# Antibody Fv substitutions at the interface with a PepSY domain

The target is a PepSY domain-containing protein from Alphaproteobacteria, possibly a single domain of it: MRNVLIAAAALGLLATPTMVQAQDPVTEEQAISIAERHGMVRLKDVDREDYGWEVEGWTADGREIEVEINHDGTVREIDIDDD

The starting binder is an antibody Fv: VH: EVQLVESGGGLVQPGGSLRLSCAASGFTFHFQIDHWVRQAPGKGLEWVASILHLSGQTYYADSVKGRFTISADTSKNTAYLQMNSLRAEDTAVYYCARPGDGYTPYGGGLEYWGQGTLVTVSS VL: DIQMTQSPSSLSASVGDRVTITCRASQSIDDNLAWYQQKPGKAPKLLIYSADNLQSGVPSRFSGSRSGTDFTLTISSLQPEDFATYYCQQYFTLPYTFGQGTKVEIK

The site spans a helix bearing Glu29, Ile32, Ser33, Glu36 and Arg37, a strand bearing Val41 to Leu43, and the turn from Ala60 to Gly62. Initially, VH contacts the helix, Val41 and Leu43, while VL contacts Arg42 and the turn. Binder residues are prefixed VH or VL and numbered sequentially along each chain; unprefixed residues belong to the target.

All structures and binding effects are computed rather than measured. Each candidate is compared with the parent sequence, the best design up to that point.

## Candidate 1: VL Tyr91Asp

Of the parent sequence and the VL Tyr91Asp variant, the better predicted binder is the parent, by a wide margin. VL Tyr91, in CDR-L3, rests against Arg42, whereas the variant cannot be placed reliably on the target. Aspartate could in principle pair with arginine, but it is short and probably cannot replace the broad surface of the ring.

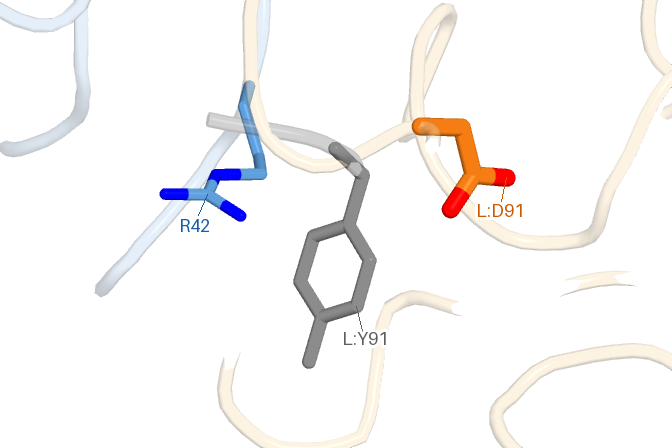
VL Tyr91Asp beside Arg42, with the old side chain in gray, the new one in orange and the target in blue. Dashes in these pictures mark polar contacts in a single prediction; the text goes by what most predictions agree on, which may be fewer bonds.

## Candidate 2: VH Phe31His

As a variant of the parent sequence, VH Phe31His is predicted to be a stronger binder. In CDR-H1, the phenylalanine lies against Ile32, while the histidine touches Leu43 instead. VH Tyr103 also gains a contact with Val46. The smaller, more polar ring may let the neighboring CDR-H3 settle closer to the strand. This variant becomes the parent sequence.

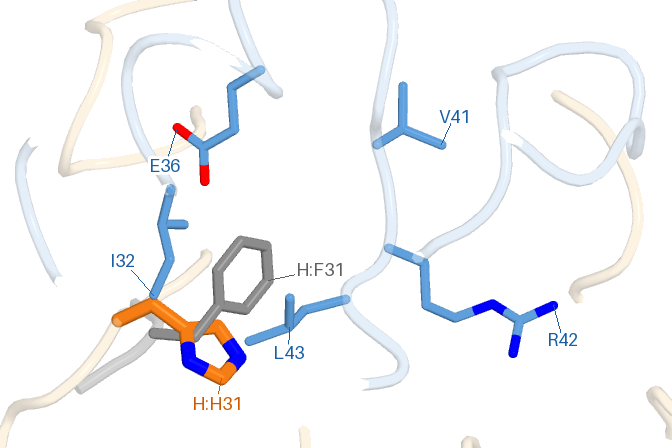
VH Phe31His with Ile32, Glu36, Val41, Arg42 and Leu43.

## Candidate 3: VH Gln32Pro and VL Asn32Asp

Together, VH Gln32Pro and VL Asn32Asp are strongly unfavorable for predicted binding. In CDR-L1, the hydrogen bond from VL Asn32 to Arg42 becomes a salt bridge. Neither residue at VH position 32 makes a lasting target contact, but VH Tyr103 loses its hold on Val46. Proline may distort CDR-H1, or the new charge may be costly to desolvate; the pairing leaves this unresolved.

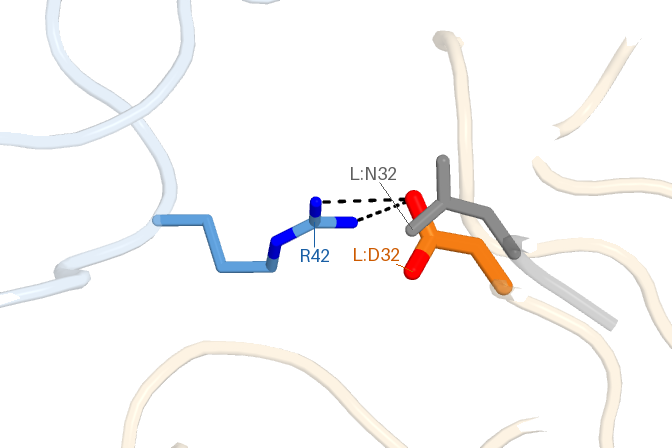
VL Asn32Asp beside Arg42.

## Candidate 4: VH Phe29Trp and VH Gln57Glu

With VH Phe29Trp and VH Gln57Glu, the modelled association deteriorates sharply. In the parent, VH Gln57 of CDR-H2 lies against Arg37, and VH Phe29 has no consistent target contact. The variant yields no dependable binding geometry. Glutamate brings a negative charge near Glu36, while tryptophan may crowd the base of CDR-H1, and either could be responsible.

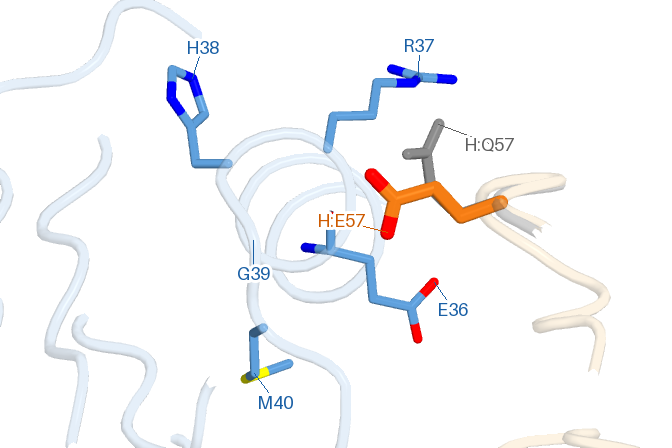
VH Gln57Glu, overlaid on the parent pose, with target residues Glu36 to Met40.

## Candidate 5: VH Ser55Arg and VL Leu94Tyr

Between the parent sequence and the variant carrying VH Ser55Arg and VL Leu94Tyr, the prediction heavily favors the parent. VH Ser55 sits against Ser33 and Glu36, hydrogen bonding to the latter through both backbone and side chain. VL Leu94 touches Ala60 and shares a backbone-to-backbone hydrogen bond with it. The variant's position is uncertain, perhaps because one or both larger side chains obstruct these close approaches.

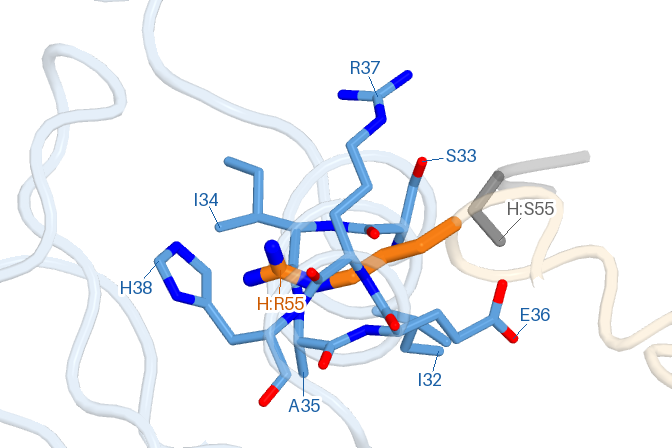
VH Ser55Arg, overlaid on the parent pose, with target residues Ile32 to His38.

## Candidate 6: VL Tyr91Asp

Tested again, now in the parent containing VH His31, VL Tyr91Asp gives a much weaker predicted binder. The tyrosine again lies against Arg42, and the aspartate variant again lacks a well-defined complex. The same result in both backgrounds supports the inference that packing against this arginine matters more here than offering it an opposite charge.

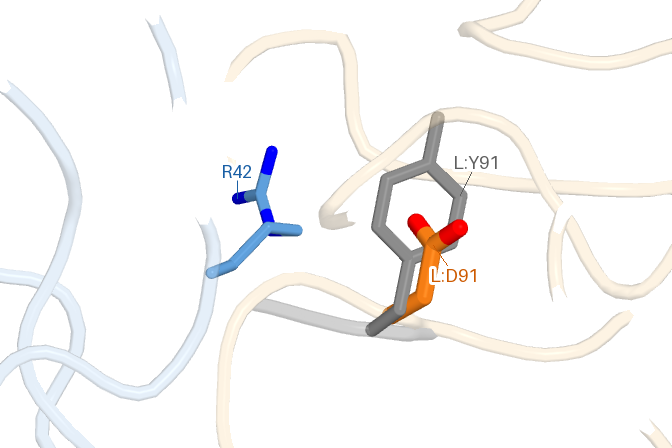
VL Tyr91Asp, overlaid on the parent pose, beside Arg42.

## Candidate 7: VH Leu52Asn and VH Pro99Glu

The combination of VH Leu52Asn and VH Pro99Glu is computed to be highly unfavorable for binding. VH Leu52 in CDR-H2 leans on Glu36, while VH Pro99 makes no regular target contact. No reliable arrangement emerges for the variant. Asparagine gives up nonpolar surface, and replacing proline may loosen CDR-H3, but the two effects cannot be separated.

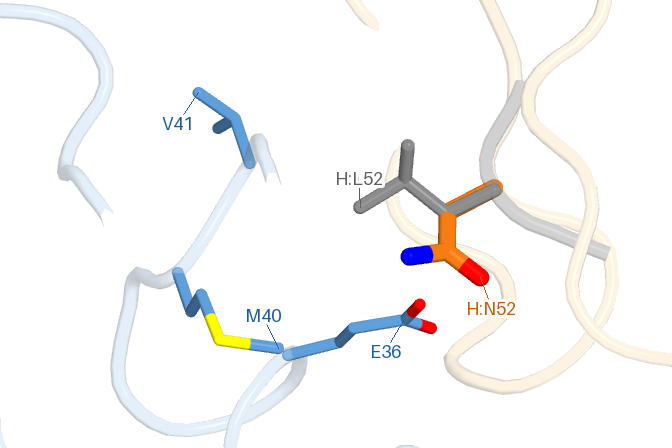
VH Leu52Asn, overlaid on the parent pose, with Glu36, Met40 and Val41.

## Candidate 8: VH Leu52Ile and VH Tyr103Gly

With VH Leu52Ile and VH Tyr103Gly, the predicted association worsens greatly. In the parent, VH Leu52 contacts Glu36, and VH Tyr103 hydrogen bonds to Glu28 while covering Ile32, Leu43 and Val46. The variant does not settle convincingly on the target. Glycine removes the side chain behind these CDR-H3 interactions, a plausible cause, although the altered branching of isoleucine may also contribute.

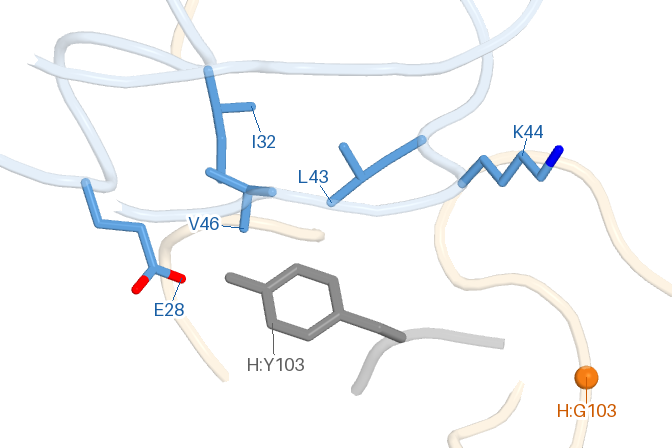
VH Tyr103Gly, overlaid on the parent pose, with Glu28, Ile32, Leu43, Lys44 and Val46.

## Candidate 9: VH Ile33Gly and VL Thr93Tyr

Of the parent sequence and the variant with VH Ile33Gly and VL Thr93Tyr, the parent is expected to bind better. VL Thr93 touches Asp61, and tyrosine extends this contact to Gly62. VH Ile33 only grazes Val41; glycine loses that contact, while VH Leu52 gains one there. The added contacts do not explain the decline, which may reflect a more flexible CDR-H1 or excess bulk at the turn.

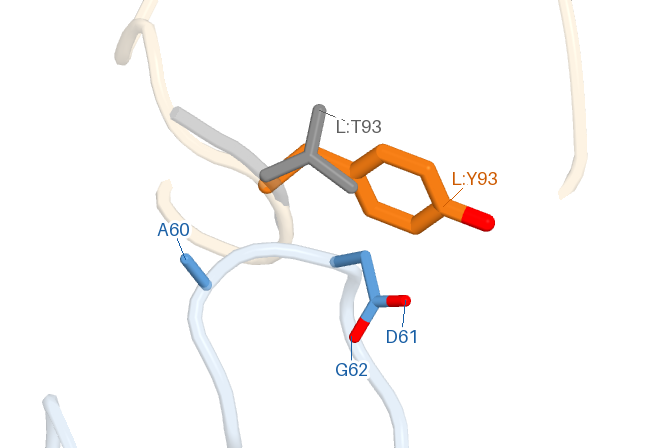
VL Thr93Tyr with Ala60, Asp61 and Gly62.

## Candidate 10: VH Gln57Asp

As a variant of the parent sequence, VH Gln57Asp is predicted to bind far more weakly. Glutamine rests against Arg37, but with aspartate the complex is poorly defined. The shorter side chain may fall short of Arg37 and be repelled by Glu36. Together with candidate 4, this single substitution suggests that the position tolerates an acid poorly, despite the nearby arginine.

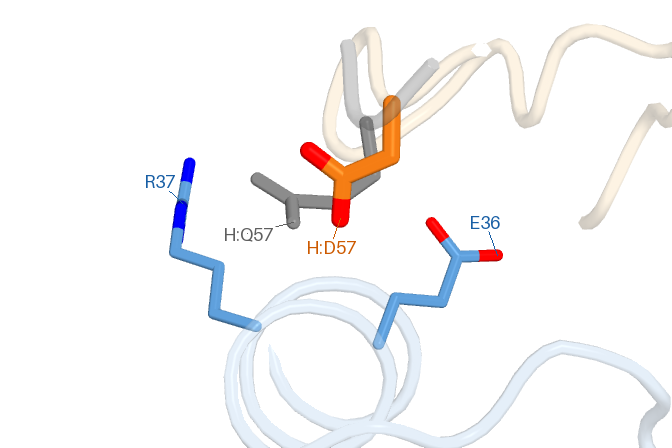
VH Gln57Asp with Glu36 and Arg37.

## Candidate 11: VH His31Trp and VH Tyr59Leu

Jointly, VH His31Trp and VH Tyr59Leu are markedly unfavorable for modelled binding. Tryptophan loses the histidine's contact with Leu43, and VH Tyr103 parts from Val46, undoing both gains of candidate 2. Leucine preserves the tyrosine's contact with Val41, and VH Gln57 gains a hydrogen bond to the Glu36 backbone. An oversized ring at VH position 31 is a reasonable explanation, though leucine may share responsibility.

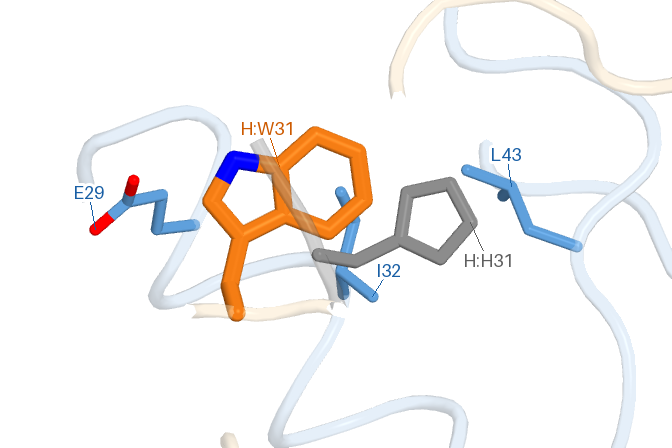
VH His31Trp with Glu29, Ile32 and Leu43.

## Candidate 12: VH Ser55Tyr

With VH Ser55Tyr, the computed association declines steeply. Serine fits against Ser33 and Glu36 and hydrogen bonds to Glu36, whereas the tyrosine variant has no trustworthy placement. Tyrosine retains a hydroxyl but holds it much farther from the backbone. As with arginine in candidate 5, the side chain is probably too large for this close approach to the helix.

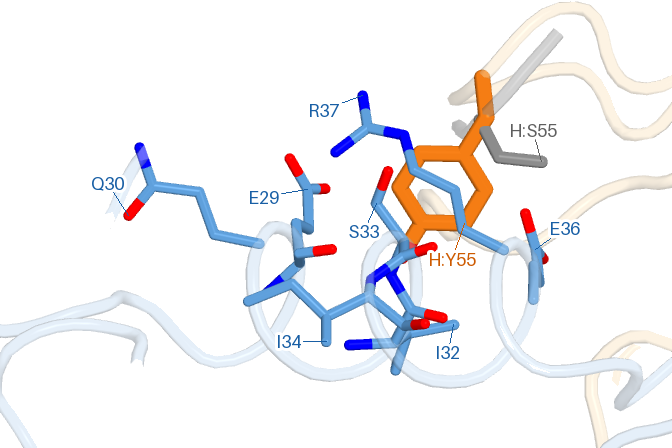
VH Ser55Tyr, overlaid on the parent pose, with Glu29, Gln30, Ile32, Ser33, Ile34, Glu36 and Arg37.

## Candidate 13: VH Tyr103Arg and VL Thr93Ser

Of the parent sequence and the variant with VH Tyr103Arg and VL Thr93Ser, the better predicted binder is the variant. Arginine replaces the tyrosine's hydrogen bond to Glu28 with a salt bridge, while giving up its packing on Ile32, Leu43 and Val46. Serine keeps the threonine's contact with Asp61. A long, positive side chain plausibly suits this acidic target, although neither substitution is tested alone. Both pass into the parent sequence.

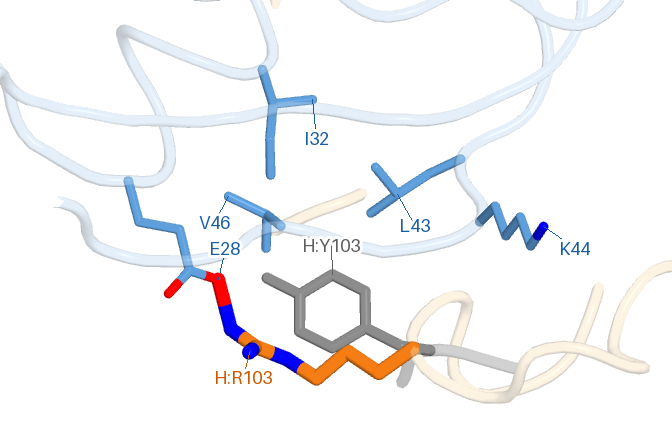
VH Tyr103Arg with Glu28, Ile32, Leu43, Lys44 and Val46.

## Candidate 14: VH His30Tyr and VH Gln57Lys

As a variant of the parent sequence, the design with VH His30Tyr and VH Gln57Lys is a weaker predicted binder. VH His30 only brushes Glu29, whereas tyrosine lies against Glu29 and Ile32. VH Gln57 skims Glu36 in this parent, and lysine hydrogen bonds to that residue's backbone. VH Leu52 also reaches Val41. These gains do not account for the outcome; repulsion between lysine and Arg37 is one possibility.

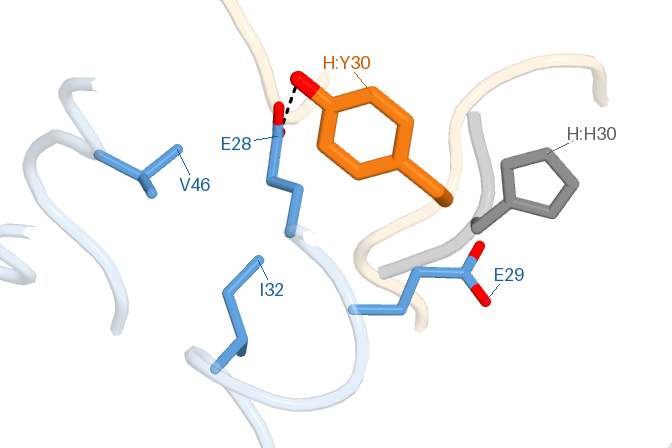
VH His30Tyr with Glu28, Glu29, Ile32 and Val46.

## Candidate 15: VH Leu54Arg

VH Leu54Arg is predicted to be very unfavorable for binding. Leucine, in CDR-H2, lies across Glu29, Ile32 and Ser33, with a backbone hydrogen bond to Ser33. Arginine keeps all of these and adds salt bridges to Glu29 and Glu36, so the contacts alone do not explain the loss. Exposed ion pairs may fail to repay the cost of placing a flexible, charged side chain beside Ile32.

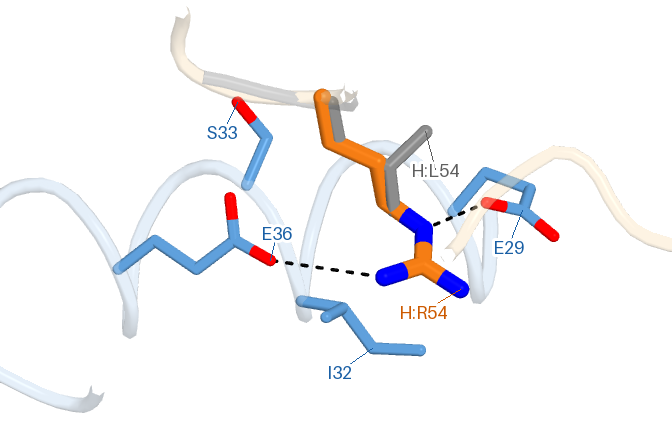
VH Leu54Arg with Glu29, Ile32, Ser33 and Glu36.

## Final design and preferences of the site

The best design is candidate 13, which carries VH Phe31His, VH Tyr103Arg and VL Thr93Ser: VH: EVQLVESGGGLVQPGGSLRLSCAASGFTFHHQIDHWVRQAPGKGLEWVASILHLSGQTYYADSVKGRFTISADTSKNTAYLQMNSLRAEDTAVYYCARPGDGRTPYGGGLEYWGQGTLVTVSS VL: DIQMTQSPSSLSASVGDRVTITCRASQSIDDNLAWYQQKPGKAPKLLIYSADNLQSGVPSRFSGSRSGTDFTLTISSLQPEDFATYYCQQYFSLPYTFGQGTKVEIK

It is predicted to bind far better than the starting Fv, and its modelled interface is of moderate confidence.

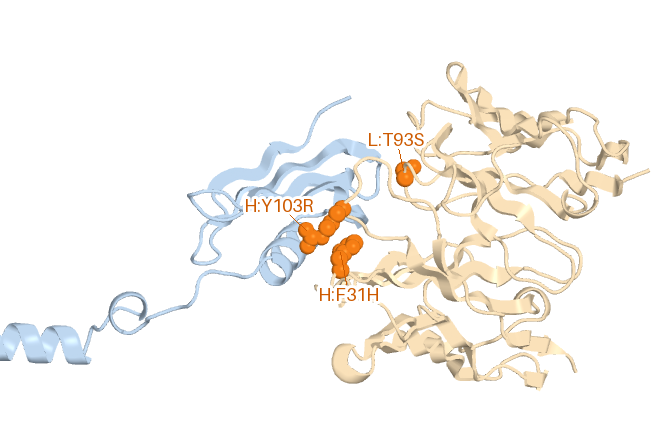
The final complex, with the target in pale blue, the binder in pale orange and the side chains that differ from the start as orange spheres.

Along the helix, the predictions favor a nonpolar VH Leu54 over Ile32 and a small hydrogen-bonding VH Ser55 at Glu36, supported by VH Leu52, with VH Tyr59 against Val41. Arg42 is best served by the aromatic VL Tyr91, with VL Asn32 as a neutral hydrogen-bond partner. At the turn, VL Phe92, VL Ser93 and VL Leu94 contact Gly62, Asp61 and Ala60, respectively. Histidine is preferred to phenylalanine at VH position 31. Arginine at VH position 103 appears to suit Glu28, although that evidence comes from a paired substitution.

The predictions argue against aspartate at VL position 91 or VH position 57, bulk at VH position 55 and arginine at VH position 54. Glycine or proline introduced into the loops also accompanies weaker predicted binding, though only in combinations. Extra contacts and salt bridges do not by themselves signal improvement: the models favor opposite charges only where the surrounding fit appears to accommodate them.